Designing a minibinder against methionine S-methyltransferase

The target is methionine S-methyltransferase from Hibiscus syriacus, possibly a single domain of it.

Target sequence: MDPESVCFMAREIIILRRLDHPNVMKLEGLITSGASGSLCLIFEYMARDLAELIAAPTIKFTEAQIKCYMQQLLRGLNHCHSHGVLHRDIKGSNLLIDCNGNLKIGKFGLATFFHPNQTKDLSWKKEKDFGFCLV

Starting binder: GPVYYVGGKEYRSKEELAAGMSAQAAKEQMKMIIDHVKEQDKETKEALKIVANFYYSVMKQNGMSDKEIEKLKKEFEKKKNQ

This is the structural model for those sequences.
């Protein structure tokens, strides 16, 4: 595992440890690849992502289902932003869906910290507005 | 029973060999982290401490001595604080 990759994963770990919300992916643990010693992040199982569900020809969403997914996404984003985290890569493939219809924000590899009360940058608000348009 | 030799170390089972290889792989990853940690910004240095602590636990679980692990901890903290 190269130094740059370890640093990116380390930052992802510290970001994820800051977050605890039903609509944000939970980091369950760390393991190593036995042969190389490479670091692996273990997450809870999720059945599909939103991009897969939208592309599936046999799946139709009701207005109520769309509103439910939108509410879940916005709850997850509000949690991230209130804890000083910007995801920076919100898209359908990073919005994970379990078999019970629960939506969780995943793939925090591009996420970063920001200070909400010292904000010269409205990136968190733009991220929230963009997430609203995706659903 | 059968004896396995890797890098001059003797192992008495496939399980003991696998543990020894896992501990050595974790040590090599930790050496790479130590060699690069001083170049990182403050936030990354603290994040790397979390990864380092995980690797120390992997080494201990796989039979590495506390003395050797403490040597790596001291090296990491020294480099991190540069």
């Amino acid at each position: 595992m190269d130094p740059e990759s370890v640093c990116f994963m380390a930052r992802e770990i510290i970001i994820l440890r800051r977050l605890d919300h039903p609509n944000v992916m939970k980091l369950e643990g760390l393991i190593t690849s036995g042969a190389s010693g490479s670091l692996c992040l273990i997450f809870e199982y999720m059945a599909r992502d939103l991009a897969e569900l939208i592309a599936a020809p046999t799946i139709k969403f009701t207005e109520a289902q769309i509103k439910c997914y939108m509410q879940q996404l916005l709850r997850g984003l509000n949690h991230c932003h209130s804890h000083g985290v910007l995801h920076r890569d919100i898209k359908g493939s990073n919005l994970l869906i379990d078999c019970n219809g629960n939506l969780k924000i995943g793939k925090f590899g591009l996420a970063t910290f920001f200070h909400p009360n010292q904000t010269k940058d409205l990136s968190w608000k733009k991220e929230k507005d963009f997430g609203f348009c995706l659903v | 029973g059968p004896v396995y030799y890797v890098g001059g170390k003797e192992y008495r089972s496939k399980e003991e060999l696998a543990a020894g290889m896992s501990a050595q792989a974790a040590k090599e990853q930790m050496k790479m982290i130590i060699d690069h940690v001083k170049e990182q910004d403050k936030e990354t240095k603290e994040a790397l401490k979390i990864v380092a602590n995980f690797y120390y636990s992997v080494m201990k679980q796989n039979g590495m001595s506390d003395k050797e692990i403490e040597k790596l901890k001291k090296e990491f903290e020294k480099k991190k604080n540069q």

Every structure and every effect on binding described here is a computed prediction rather than a measurement.

The first candidate makes A47L and Y55H in the starting binder, which serves as the reference, and is predicted to diminish binding sharply. In the reference, both positions lie on the binder's second helix. Ala47 rests against target Ala10 and Ile14, while Tyr55 lies on target Thr32 and hydrogen-bonds to the backbone of Gly37. The candidate has no reliable placement on the target. Leucine may crowd the opposing helix, or the shorter histidine may miss tyrosine's partners.

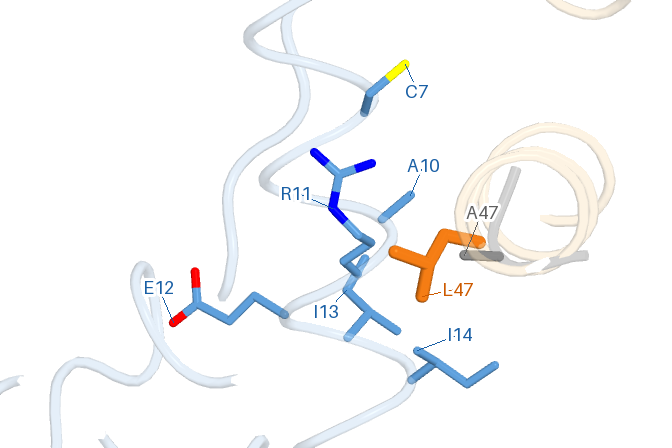
A47L laid onto the reference pose near target Ala10 and Ile14, with the old side chain gray, the new one orange and target residues blue. Here and below, any dashes link polar atoms that lie close in one sampled model; the discussion ignores those that don't recur across predictions.

Pairing Q29R with V51I is predicted to diminish binding greatly. Gln29, on the binder's first helix, normally hydrogen-bonds to the backbone of target Ser36 and touches Gly37. Val51, on the second helix, meets target Ala10 and Leu39. Both replacements are larger and arginine adds a charge, but with no dependable pose the cause stays open.

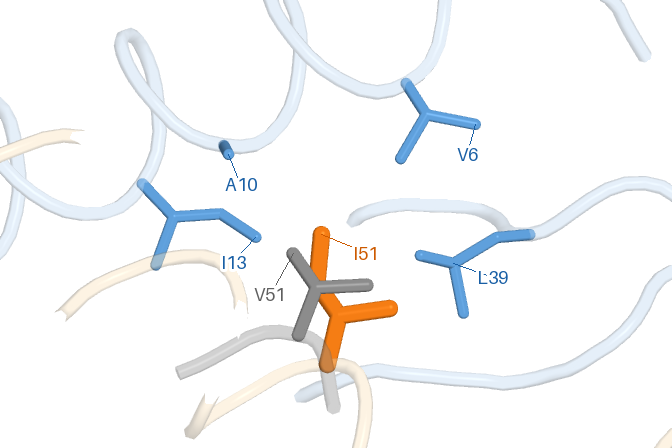
V51I with target Val6, Ala10, Ile13 and Leu39.

V51I alone is also predicted to diminish binding, though less severely. Isoleucine keeps valine's contacts with target Ala10 and Leu39 and reaches Ile13, but the binder shifts. Its greasy side chain suits these neighbors, so the difficulty may be fitting an extra carbon into this arrangement of the helices. The milder result suggests that Q29R added to the previous loss.

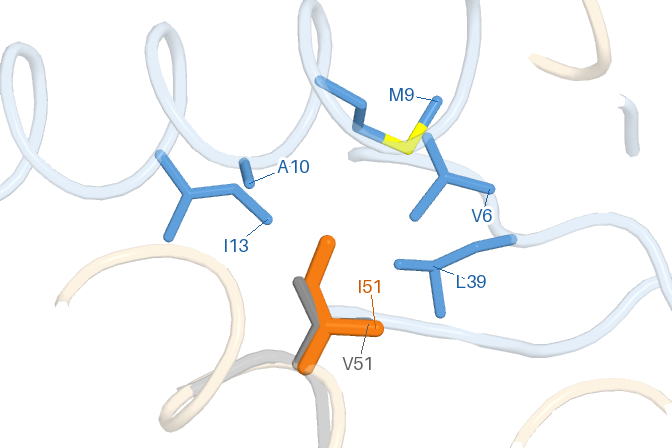
V51I with target Val6, Met9, Ala10, Ile13 and Leu39.

With L48P, the prediction is greatly diminished binding. Binder Leu48 sits against Cys7 and Ala10 on the target's N-terminal helix, and the proline version finds no convincing pose. Proline covers less surface and lacks the backbone NH that a helix needs, so it probably disturbs both the contact and the binder's second helix.

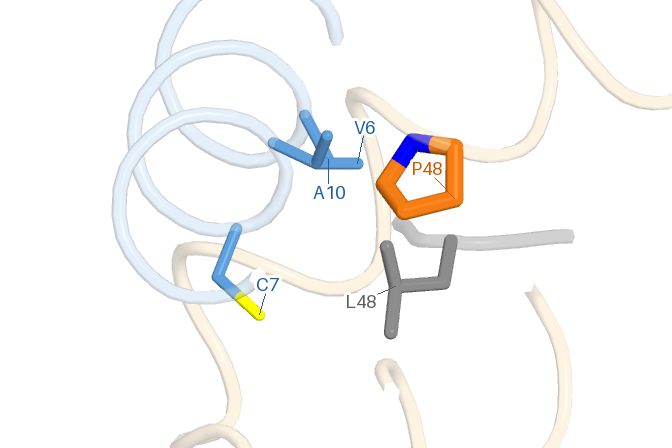
L48P laid onto the reference pose beside target Val6, Cys7 and Ala10.

L48W is predicted to diminish binding steeply. Tryptophan is hydrophobic and tolerated in helices, yet the binder cannot be placed with confidence. Its rigid double ring is probably too bulky for the space leucine fills against target Cys7 and Ala10.

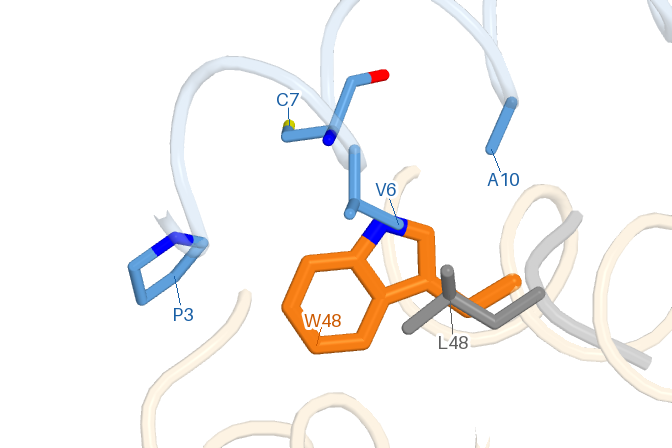
L48W with target Pro3, Val6, Cys7 and Ala10.

The next candidate combines F54M and Y55D, and is predicted to diminish binding heavily. In the reference, binder Phe54 spreads across Leu30, Ile31, Thr32 and Leu39 on the target's strands, with Tyr55 next to it on Thr32. Methionine gives up the flat ring, and aspartate replaces the other ring with a short, charged group. No trustworthy pose remains, and either change could be responsible.

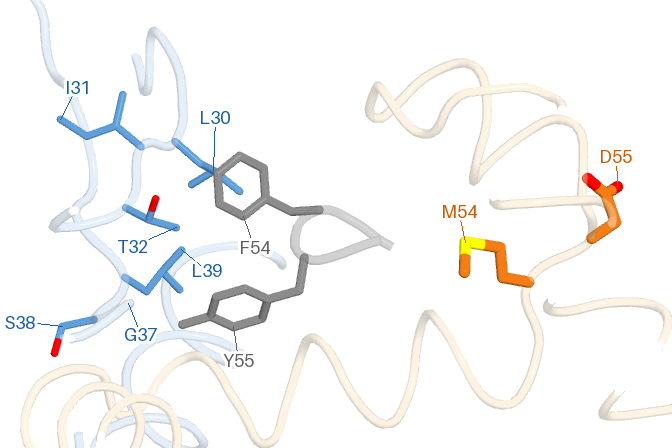
F54M and Y55D laid onto the reference pose near target Leu30, Ile31, Thr32, Gly37 and Leu39.

For A47V with V58T, a large drop in binding is predicted. Binder Val58 only grazes target Thr32, whereas Ala47 directly faces target Ala10 and Ile14. Valine branches close to the backbone and could hold the helices apart, although threonine may also unsettle the binder's own packing. The candidate's position is too uncertain to tell.

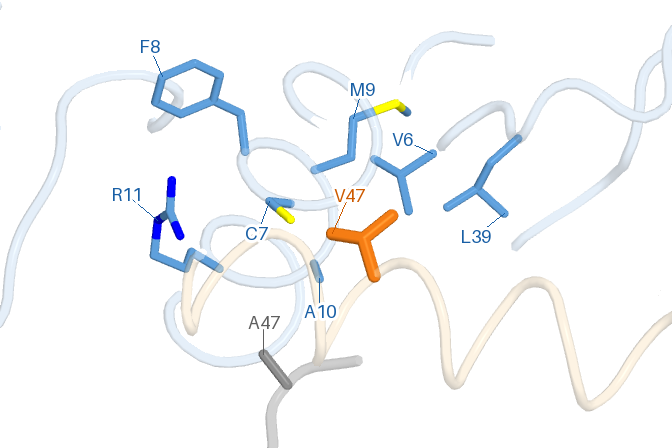
A47V laid onto the reference pose near target Cys7, Ala10 and Arg11.

I50R together with Y55Q is predicted to diminish binding sharply. Binder Ile50 lies against target Arg17, so arginine here would bring like charges together. Glutamine at 55 can still form hydrogen bonds but has no ring to lay on target Thr32. Either could explain why no settled complex emerges.

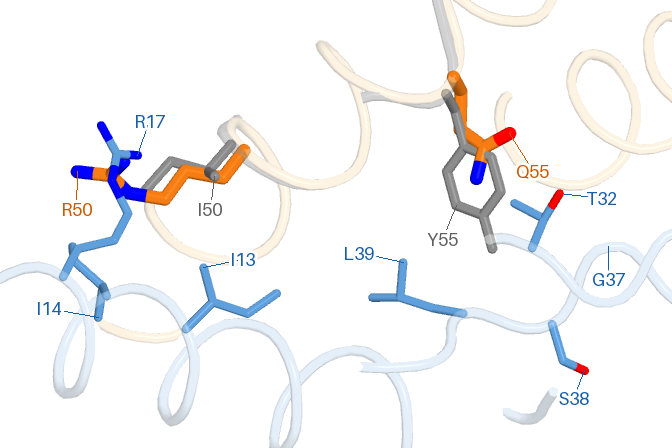
Y55Q and I50R laid onto the reference pose near target Ile13, Arg17, Thr32 and Gly37.

Combining H36I and F54Y is predicted to diminish binding greatly. His36, on the binder's first helix, loses the ring that rests on target Pro3. At binder position 54, tyrosine adds a hydroxyl that may be costly to bury near target Leu30 and Leu39. The pose is unreliable, and the two effects cannot be separated.

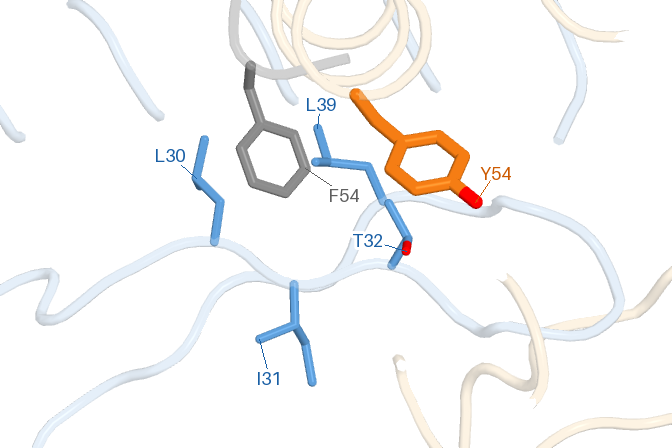
F54Y laid onto the reference pose beside target Leu30, Ile31, Thr32 and Leu39.

A candidate carrying E43R and Y55A is predicted to diminish binding. The binder adopts a different pose. Its Glu43, early in the second helix, had touched target Phe113, and the arginine meets target Leu30 instead. Ala55 makes no lasting contact, giving up tyrosine's hold on target Thr32 and Gly37. The charge reversal, the missing ring or both may drive the move.

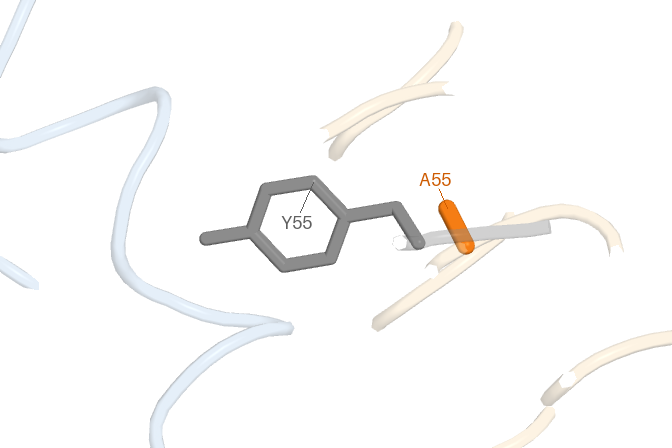
Y55A, with the old binder laid onto the new pose and no target residue near enough to draw.

A47E with L48F is predicted to diminish binding severely. These neighboring binder positions both face target Ala10, with 47 also meeting Ile14 and 48 meeting Cys7. One gains a charge against a nonpolar surface and the other a bulky ring. Both are plausible reasons for the lack of a credible pose.

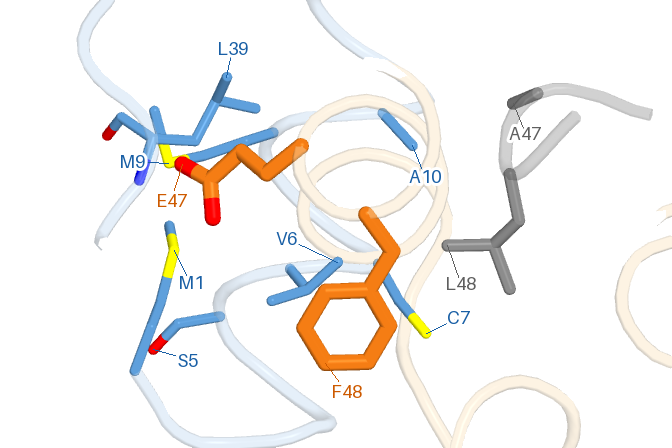
A47E and L48F laid onto the reference pose near target Val6, Cys7, Ala10 and Leu39.

A47G is predicted to boost binding, and this candidate becomes the reference. Without alanine's methyl group, the position only brushes target Ala10 and Ile14, and the binder shifts. Its Ile50 now reaches target Ile13, its Met21 meets target Thr32, and its Val6 meets target Cys40. In exchange, binder Gln29 leaves target Gly37, and Tyr55 loses both its packing on target Thr32 and its hydrogen bond. Glycine usually destabilizes a helix, but here the freed space seems to allow a better overall fit. That agrees with the losses in every candidate that enlarged position 47, although each had a second substitution.

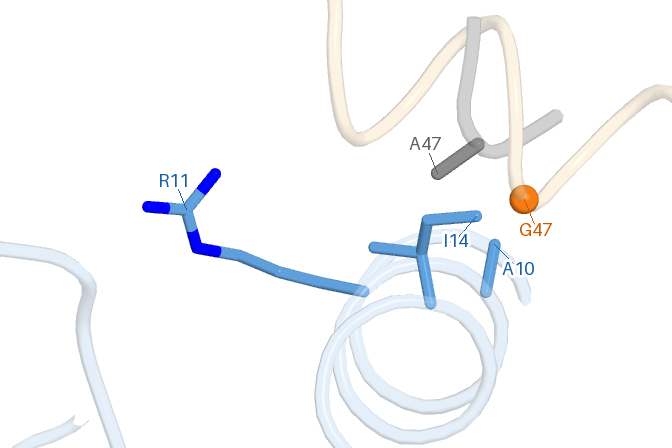
A47G with target Ala10, Arg11 and Ile14.

On this reference, V3N with Y55D is predicted to diminish binding greatly, and the change is not kept. Val3, near the binder's N-terminus, rests on target Tyr45, a contact that polar asparagine may suit less well. Binder Tyr55 now only skims target Thr32, Gly37 and Leu39, so lost contacts there explain little, though aspartate could weaken the helix or put a charge near Leu39. The candidate yields no firm pose.

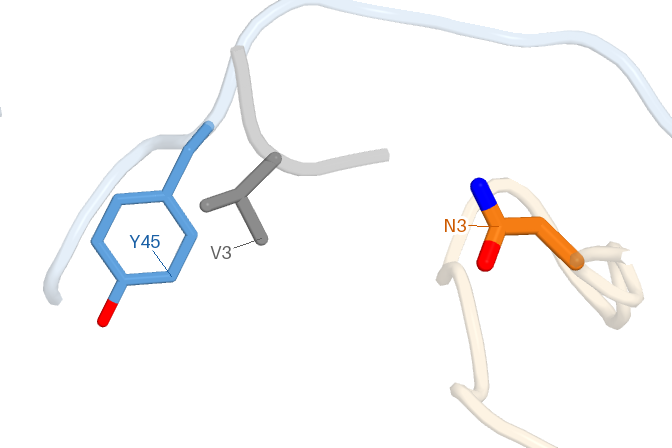
V3N laid onto the reference pose beside target Tyr45.

A19K and E46D together are predicted to leave binding essentially unchanged, and the reference stays. Ala19, in a binder loop, lightly touches target Thr32, Ser33 and Gly34, while lysine grazes only Gly34. On the second helix, Asp46 meets target Ile14 as Glu46 did. The lysine probably has room in solvent, and the shorter acid appears to serve about as well.

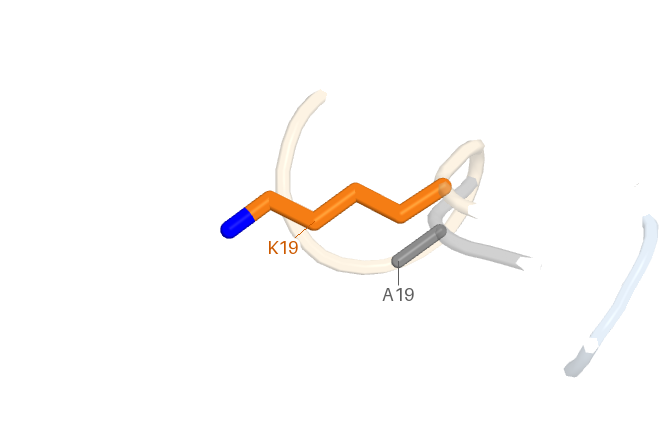
A19K, with no target residue close enough to draw.

Joining V3I to V51I is predicted to boost binding, and both substitutions enter the reference. Binder Ile3 keeps the contact with target Tyr45. Val51 had been left packing only against target Leu39, whereas Ile51 also meets Val6, Met9, Ala10 and Ile13. Binder Glu43 gains target Ile14 as well. V51I alone was unfavorable in the starting binder, so the shift that came with Gly47 may have made room for it. V3I could also contribute, as it is never tested alone.

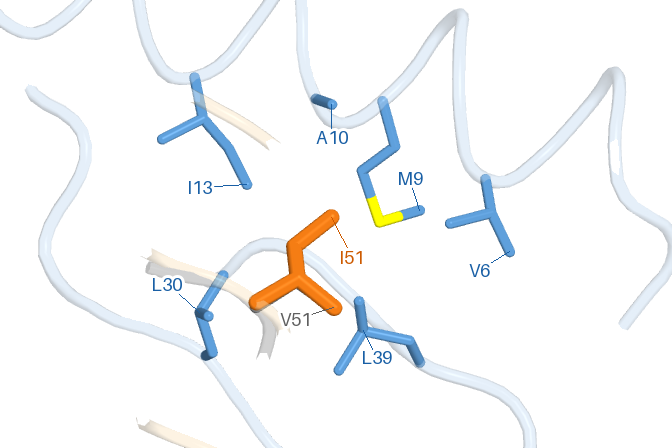
V51I with target Val6, Met9, Ala10, Ile13, Leu30 and Leu39.

Y4R with G20P is predicted to boost binding, and both are carried forward. Binder Tyr4 had rested on target Ile42, while arginine only grazes Phe43. In the binder's loop, Gly20 skimmed target Gly34 and proline skims Thr32. These faint contacts do not explain the gain. Proline may stiffen the loop in a useful shape, but its effect is not isolated.

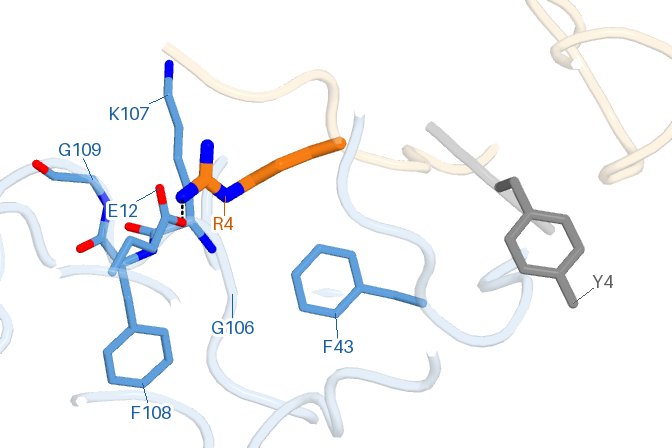
Y4R, with the old binder laid onto the new pose, near target Glu12, Phe43 and Lys107.

This candidate is the best overall. It carries V3I, Y4R, G20P, A47G and V51I, has a confidently modelled interface, and is predicted to bind far better than the starting binder.

Final binder: GPIRYVGGKEYRSKEELAAPMSAQAAKEQMKMIIDHVKEQDKETKEGLKIIANFYYSVMKQNGMSDKEIEKLKKEFEKKKNQ

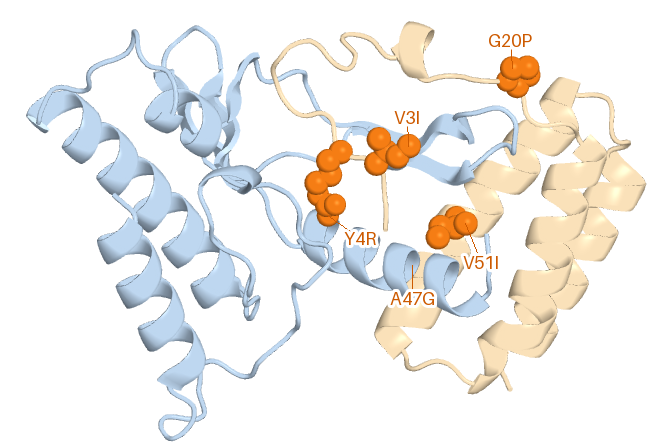
The whole final complex, with the target pale blue, the binder pale orange and side chains that differ from the start as orange spheres.

The predictions favor a binder whose second helix lays closely fitted nonpolar side chains across the target's N-terminal helix and adjoining strands. Binder Leu48 covers target Val6, Cys7 and Ala10, Ile50 meets Ile13 and Arg17, and Phe54 spans Leu30 to Thr32 and Leu39. Glycine is favored at 47, and isoleucine at 51 is favored only in designs that also have Gly47 and Ile3.

Around that core, the model places binder Met32, Ile33 and His36 against the target's stretch from Asp2 to Val6. Binder Asp41 forms a salt bridge with target Arg11, and the backbones of binder Leu17 and Ala19 hydrogen-bond to target Ser33 and Thr32, respectively. These positions are mostly untested, so their individual value is unknown.

The clearest things to avoid are proline and tryptophan at binder position 48. The predictions also disfavor larger side chains at 47, arginine at 29 or 50, and replacing Phe54 or Tyr55, though that evidence comes from paired substitutions.